# An antibody Fv against a DjlA domain protein

The target was a co-chaperone DjlA N-terminal domain-containing protein from Hyphomicrobiales.

Target sequence: MTKSLDHHEALIYTMVTTSAVDRTMSGAELARIGEIVSHLPIFADYDANGLVDASQACGELLGSESGLDIVLDLVRSSLPMRLRETAYALALEIAAADLDVRPEETRFLELLAEALEIDMLTKSAIERGIRARNQVL

Starting Fv: VH: QVQLVQSGAEVKKPGASVKVSCKASGYIITDYMMNWMRQAPGQGLEWMGWILANGSLLTYADKFQGRVTFTLDTSISTAYMELSRLRSDDTAVYYCARELEERGSQPAYWGQGTLVTVSS VL: DVVMTQSPLSLPVTLGQPASISCRSSQSLRSFFGSNSLHWYLQKPGQSPQLLIYLASNRASGVPDRFSGSGSGTDFTLKISRVEAEDVGVYYCMQNVFFLATFGQGTKLEIK

Structure prediction before any mutation:
């Protein structure tokens, strides 16, 4: 039986994996994902009560043998092409939130961009936009 | 310094409800996950669930689903746990505990505990 | 559900001697990057539990260096190199992989 995700779950798996890539996820990191789910238009029809369950399922999978590769394959196969850019943007937003992107997050972002086949122009545009949005004085 | 101060001991009859309070100081209560645990007399610790972000994110352990409610009152930095339809085997000390801030969400700062006794 | 099994459940120890407590989980607690979501608590008589070790091997603030944790995946060990009178109490392992927590049954350490 092949596991599949709907597009909401695929986006949530992307954000959870980004948050958890270098550590066990904290309550603050889950709250950040919750804010995105509550405000982003693609989640307007999503039952937010499912967020904790989806996060738990993602975490179980990440803990399995080859879990990161499995998650990346699921996300790639589950997202319509137009939402692949959305997944990358959300991952980058999560990684950039503390303004100190860790090497593990940088590596994950490169793996995600490769798995989702994000071209370099699009990747750079998203990165530039997220950087501009998160600047401080 | 993080401190969690819980409400006093309570005696309840079967079928009633109890609401235990946990007043937080030394941090902003919405910034960290608050866990709830209990411990029946002479028994081990049992996790009941957690609450976060003004109550918008929470989970309950399956055993308590449908009987327990967690809430926050951010204006007085207080978390609440309400357990309904009490039974005698709900007699326990109930604890609130805040997560450790560095890595993971494990309980690190514990309240002093609240004894709830359910007897006819 | 992840089941946590401790052994022994009762541990009488002579003062100054080492002690060792085992905790086994029904599934791996290892994250992709090597962290293990396994923690150790001590509940001294009449007190609330206190965190001793987090993420399998990190000592919490104020915990003496005679306490150490080790293990990965499904098998974990708490060691006390030299038991002191203040170490009496019940030791619990706990896992919280992705926001669901489970405690072990507890190990009661006593001075014999």

Every structure and outcome here was predicted computationally, and none was tested experimentally. Binder residues carry H: for the heavy chain or L: for the light chain, and target residues have no prefix. Numbering is sequential along each chain and follows no antibody scheme.

The site centred on a target loop, V21 to S26, and the helix following it from G27. Initially, the heavy chain covered that helix along with L51 and V52, while the light chain met the loop and reached G59 and L68. Each step made two swaps in the best design so far and was compared with it.

## The central loop and its flanks

Step 1 was H:E99Q/L:R30T. H:E99, in CDR-H3, hydrogen-bonded to the backbone of G27, while L:R30, in CDR-L1, had no consistent contact. The variant ranked far worse and was dropped. It could not be placed reliably on the target. A carboxylate suits the exposed backbone NH groups at the start of a helix, so the neutral amide may have been a poor substitute, though neither swap was tested alone.

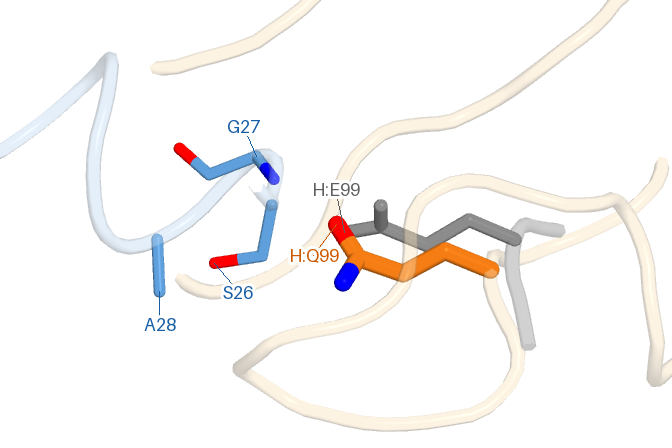
H:E99Q beside S26, G27 and A28, with the old side chain gray, the new one orange and target residues blue. Each close-up shows one of several predicted models, with close polar atoms joined by dashes; the text follows the consensus of the predictions, so the two can differ.

Step 2, L:S37R/L:L100F, replaced a CDR-L1 serine that hydrogen-bonded to T24 and a CDR-L3 leucine that grazed Q56. The pair was predicted to impair binding severely, and the starting design stayed. No dependable binding geometry emerged. Both side chains grew, so crowding was a plausible cause.

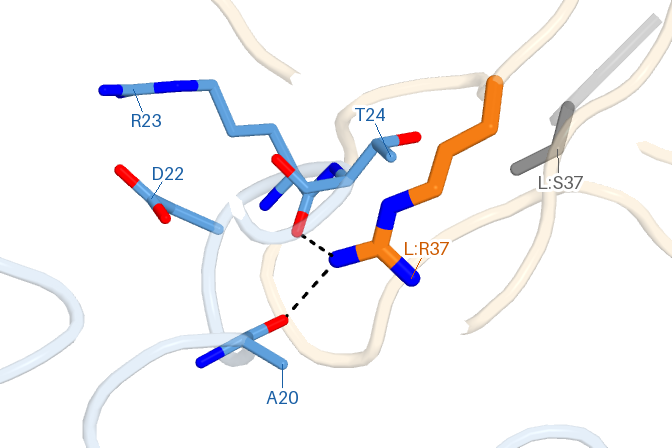
L:S37R with A20, D22, R23 and T24.

In step 3, L:S35T/L:F99L, the CDR-L1 serine had no regular partner, and the CDR-L3 phenylalanine lay against M25 and L30. The modelled interaction got stronger, and both swaps were carried forward. L:L99 now rested on Q56, while L:T35 lightly touched D22 and T24. The smaller leucine may have fitted more easily between loop and helix, but the threonine could also have contributed.

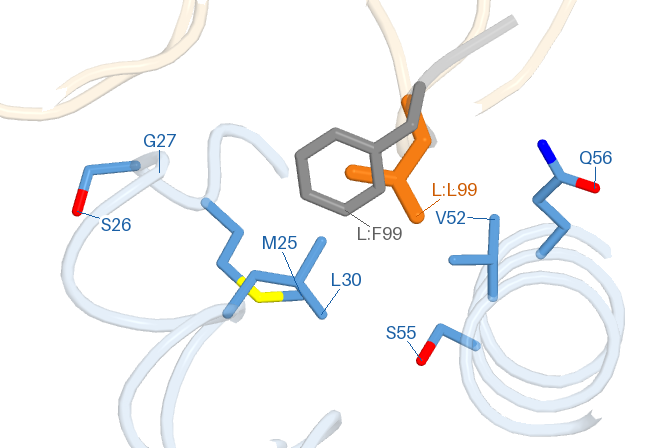
L:F99L among M25, L30, V52 and Q56.

## CDR-H2 and the helical face

Step 4 introduced H:L58N/H:S105A. H:L58, in CDR-H2, only brushed V52, as H:S105, in CDR-H3, did M25 and S26. This variant ranked worse and was set aside. H:N58 still grazed V52, H:A105 grazed only M25, and H:L57 gained packing against L51. These small shifts did not explain the decline.

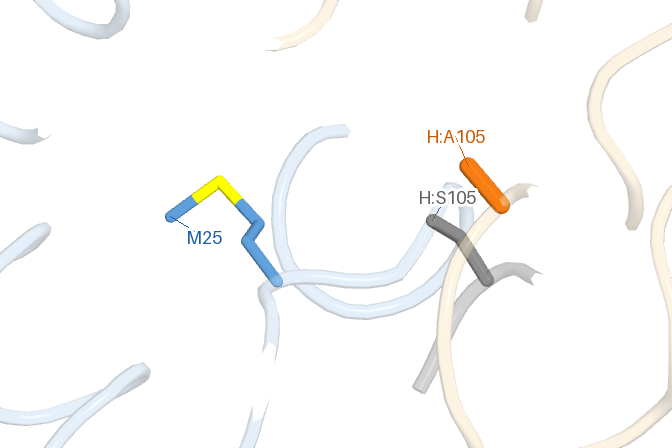
H:S105A next to M25.

Step 5, H:L58W/L:L29E, changed the same leucine near V52 and a CDR-L1 leucine with no lasting target contact. The modelled interaction became much weaker, so neither swap was kept. The tryptophan merely skimmed N49 and V52, H:L57 again reached L51, and the glutamate found no partner. The contacts offered little explanation, although a charge at L:29 might have disturbed the fold of CDR-L1.

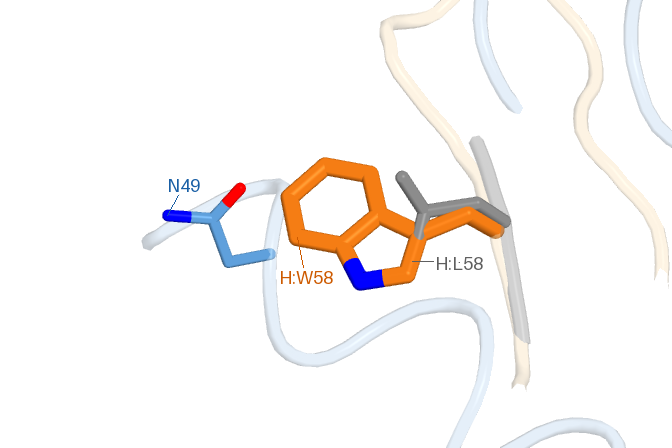
H:L58W near N49.

Step 6 tried H:L57F/L:T35Y, where the leucine sat against L30 and V52 and the threonine lightly met D22 and T24. The swaps were predicted to impair binding and were discarded. H:F57 contacted G34, L51 and V52, while L:Y35 spread along A20 to T24 and hydrogen-bonded to the backbones of A20 and R23. The larger rings may have carried a steric cost that outweighed their added contacts.

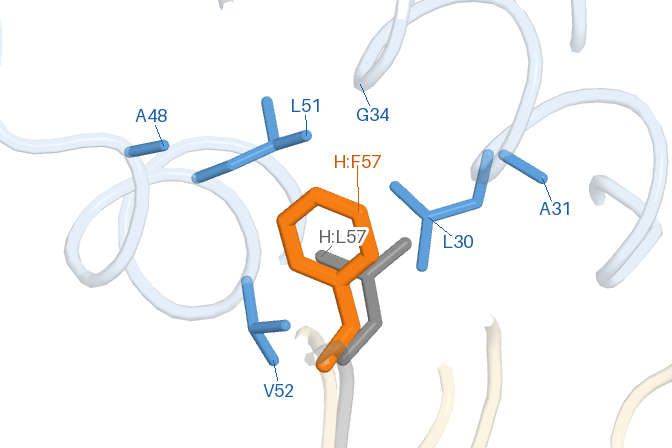
H:L57F among L30, G34, L51 and V52.

## CDR-L1 and CDR-H3 around R23

Step 7, L:S31F/L:F32P, altered neighbours in CDR-L1. The serine had no persistent contact, and the phenylalanine leaned on L68. The variant ranked far better and became the best design so far. L:F31 covered D22, R23 and T24, and L:P32 met V21 as well as L68. Nearby, L:F33 gained a backbone-to-backbone hydrogen bond with V21 and packing against L68, while H:S105 bonded to the backbone of M25. Proline may have shaped CDR-L1 to match the target loop as the new ring lay across it, but their contributions were not separated.

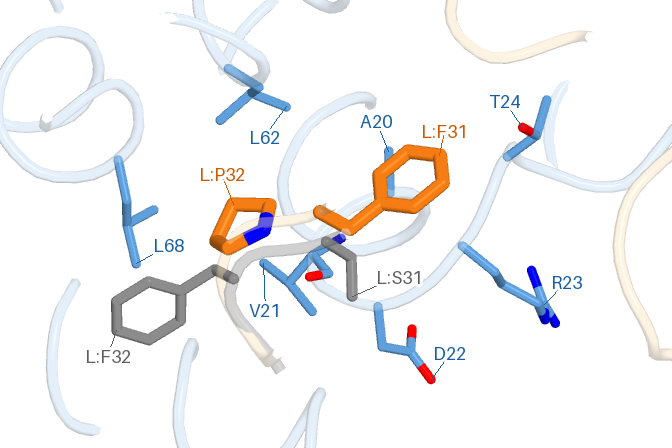
L:S31F/L:F32P with A20 to T24, L62 and L68.

Step 8 made H:E101D/H:G104N in CDR-H3. The glutamate lacked a stable contact, and the glycine skirted R23 to S26. The pair was predicted to improve binding and was retained. H:N104 hydrogen-bonded to R23, and H:D101 just reached S26. That serine also gained packing from H:E99 and a hydrogen bond from the backbone of H:E102, although the H:S105 bond to M25 disappeared. The benefit may have come from CDR-H3 as a whole settling around S26.

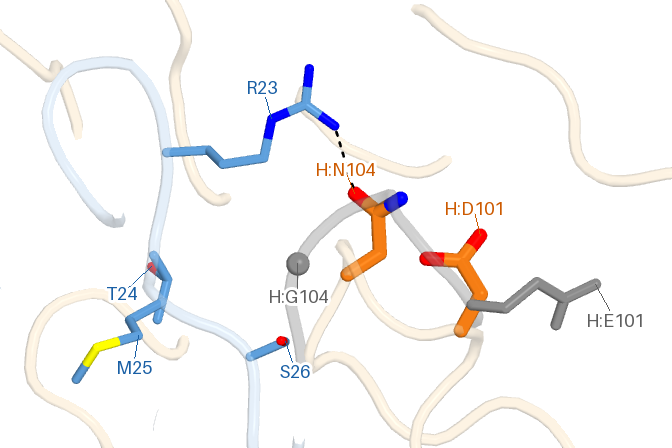
H:E101D/H:G104N alongside R23, T24, M25 and S26.

Step 9, L:F31L/L:F98I, exchanged two aromatic rings for branched side chains. L:F31 had covered D22 to T24, and L:F98, in CDR-L3, had lain on G59 and E60. The modelled interaction weakened sharply, and both rings stayed. The replacements no longer packed against T24 and E60, respectively. Hydrogen bonds from L:S37 and the L:N96 backbone to T24 vanished, as did that from H:N104 to R23, suggesting a looser hold on the whole loop.

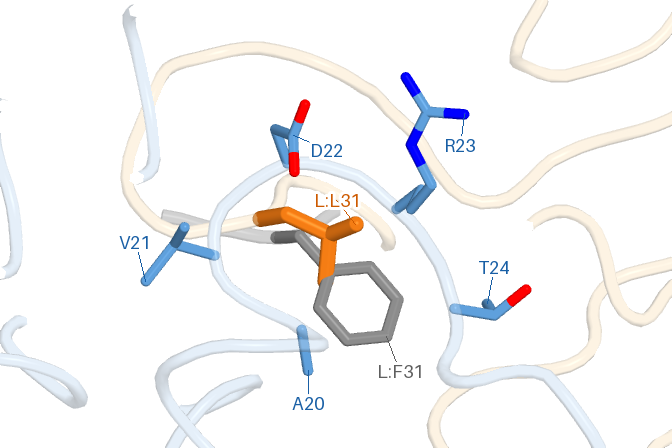
L:F31L beside the stretch from A20 to T24.

Step 10 combined H:N104E/L:F31L, altering the asparagine bonded to R23 and the ring over D22 to T24. It ranked far worse and was abandoned. The complex was too uncertain to show whether the glutamate paired with R23. A second large decline involving L:F31L cast suspicion on that swap without isolating it.

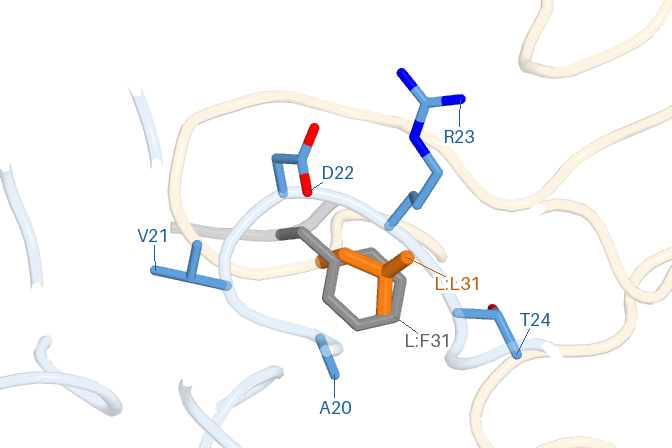
L:F31L near A20 to T24, with the variant superimposed on the earlier design's pose.

In step 11, H:I29L/H:E102G, the CDR-H1 isoleucine had no regular target contact, and the glutamate bonded to S26 through its backbone. Predicted binding was essentially unchanged, and the swaps were not adopted. Glycine made the same bond, which probably explained why the side chain was dispensable. H:R103 also gained a salt bridge with D98, without net benefit.

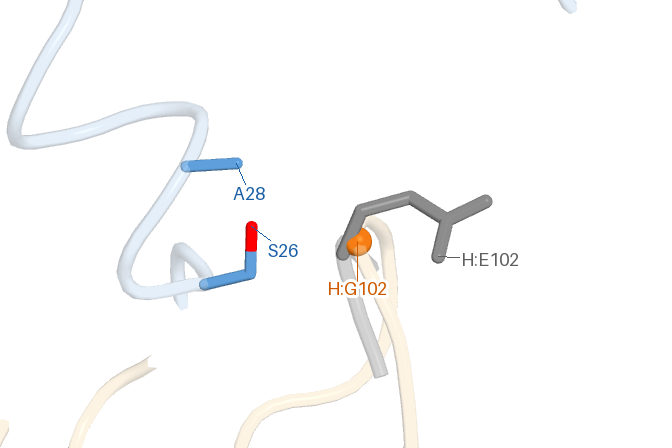
H:E102G with S26 and A28.

Step 12 was H:N104Y/H:S105A. The asparagine hydrogen-bonded to R23, and the serine lightly touched T24 to S26. The modelled interaction got weaker, so the pair was left behind. Tyrosine packed against R23 without the hydrogen bond, and alanine rested on T24. New bonds from the H:R103 backbone to R23 and from L:N96 to T24 did not compensate. Tyrosine's bulk may have been awkward, but H:S105A had also featured in the decline at step 4.

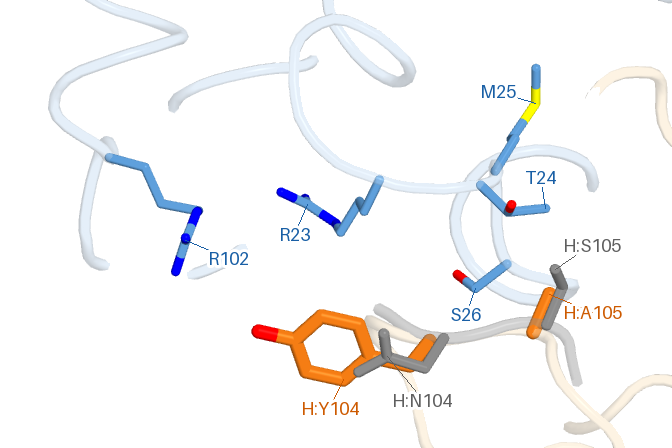
H:N104Y/H:S105A with R23 to S26 and R102.

Step 13, H:D31V/L:S37Y, replaced a CDR-H1 aspartate that grazed A28 and the serine bonded to T24. It was predicted to impair binding greatly and was not kept. L:Y37 hydrogen-bonded to the backbones of A20 and R23 instead, while L:F31 lost its packing on D22 and R23 and H:N104 lost its bond. Together with step 2, this suggested that a large residue at L:37 crowded its neighbours.

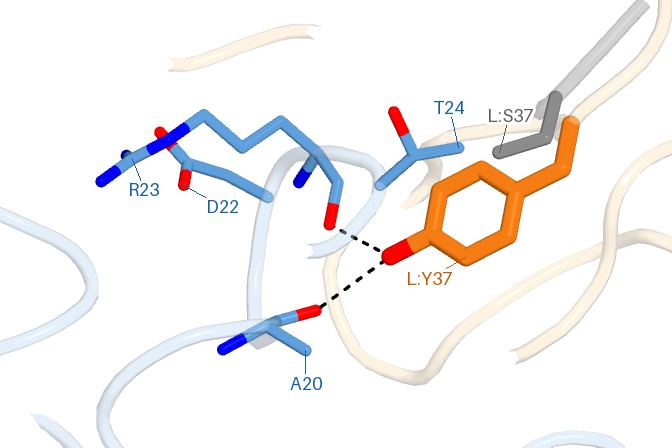
L:S37Y beside A20, D22, R23 and T24.

## The charged rim, the loop and the G59 patch

Step 14 introduced H:R103D/L:F98N. The arginine formed salt bridges with D22 and E29 but lay close to the positive R23 and R102, and the phenylalanine covered G59 and E60. The ranking hardly moved, leaving the best design so far in place. H:D103 paired with R102 but approached the negative E29 and D98, apparently trading one mixture of attraction and repulsion for another. L:N98 packed against Q56 and G59 and bonded to the Q56 backbone, perhaps making up for the ring.

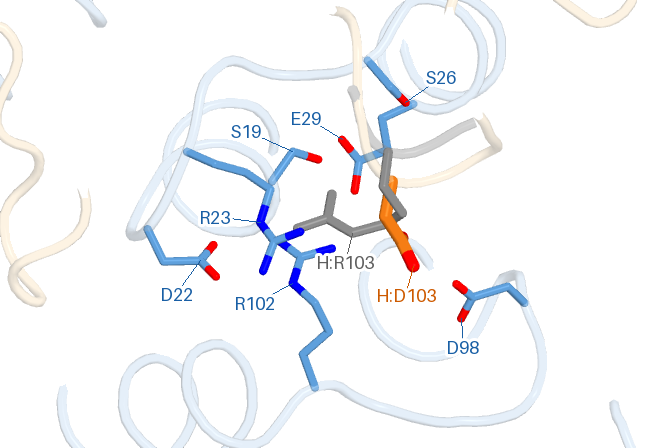
H:R103D amid D22, R23, E29, D98 and R102.

Step 15, H:E102P/H:N104Y, changed the residues hydrogen-bonded to S26 and R23. The variant ranked far worse and was dropped. Proline kept the backbone bond to S26 and added one with A28, but tyrosine only skimmed T24 and S26. Packing was lost between H:M33 and G27, H:L52 and L30, and H:E99 and S26. A rigid proline combined with a bulky tyrosine may have shifted the heavy chain on the helix.

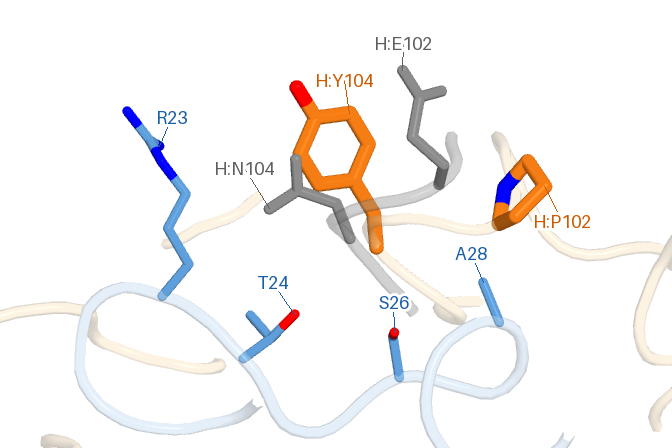
H:E102P/H:N104Y with R23, T24, S26 and A28.

Step 16 tried H:L58Y/L:F31Q, at the leucine brushing V52 and the ring over D22 to T24. The modelled interaction stayed about as strong, and neither swap was carried forward. H:Y58 remained peripheral, while L:Q31 packed along D22 and R23 and hydrogen-bonded to T24. Glutamine thus kept hold of T24, which may explain why it was tolerated where leucine seemed not to be.

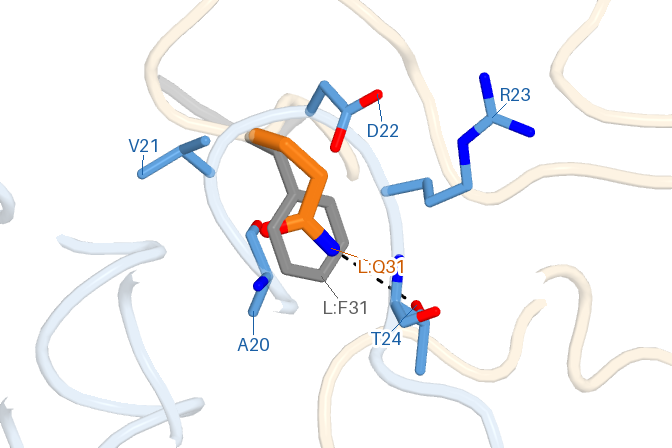
L:F31Q alongside A20 to T24.

In step 17, H:N104M/L:F98I, the asparagine had bonded to R23 and the phenylalanine had rested on G59 and E60. The variant ranked about the same and was not adopted. H:M104 only brushed R23 and S26, L:I98 retained both packing partners, and L:F33 lost its backbone bond with V21. Neither lost hydrogen bond therefore seemed essential. The tolerance of L:F98I here also pointed to L:F31L as the likelier cause of the decline in step 9.

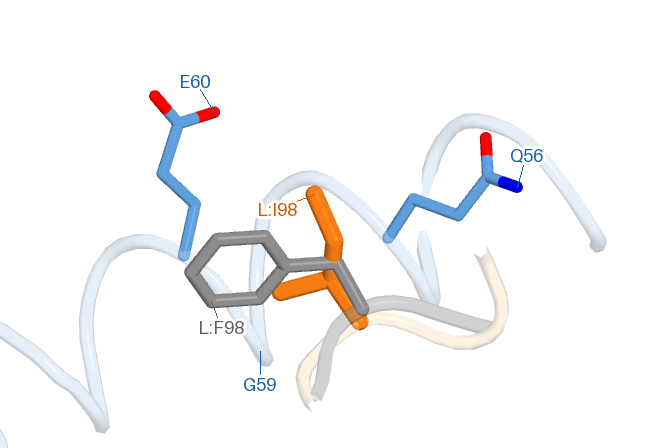
L:F98I with Q56, G59 and E60.

## The interface as a whole

The best design overall came from step 8 and ranked far better than the start, with a confidently predicted interface. It carried H:E101D/H:G104N and L:S31F/L:F32P/L:S35T/L:F99L.

Final Fv: VH: QVQLVQSGAEVKKPGASVKVSCKASGYIITDYMMNWMRQAPGQGLEWMGWILANGSLLTYADKFQGRVTFTLDTSISTAYMELSRLRSDDTAVYYCARELDERNSQPAYWGQGTLVTVSS VL: DVVMTQSPLSLPVTLGQPASISCRSSQSLRFPFGTNSLHWYLQKPGQSPQLLIYLASNRASGVPDRFSGSGSGTDFTLKISRVEAEDVGVYYCMQNVFLLATFGQGTKLEIK

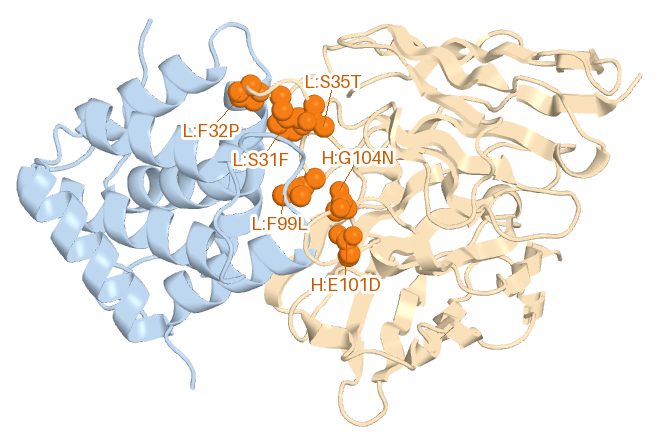
The final complex, with the target pale blue, the binder pale orange and side chains that differ from the start as orange spheres.

The predictions favored a binder that followed the V21 to S26 loop closely. In CDR-L1, that meant phenylalanine at L:31 together with proline at L:32, beside the ring of L:F33 on V21, D22, L68, E104 and R107. Glutamine was tolerated at L:31. Small hydroxyl side chains suited L:35 and L:37, where they bonded to D22 and T24. In CDR-L3, the favored design placed leucine at L:99 against M25 and Q56.

On the heavy chain, it kept the H:E99 carboxylate at the backbone of G27 and A28, with hydrophobic H:M33, H:W50, H:L52 and H:L57 over the helical face, although the first three of these were never varied. Aspartate at H:101 and asparagine at H:104 were favored as a pair, with methionine tolerated at the latter. H:103 accepted either charge, and L:98 accepted isoleucine or asparagine.

Since swaps always came in pairs, the cautions remained inferences. The predictions disfavored variants with large residues at L:37, leucine at L:31, glutamine at H:99, tyrosine at H:104 or alanine at H:105. Larger side chains that added contacts could still rank worse, especially when existing contacts around R23 and T24 were lost.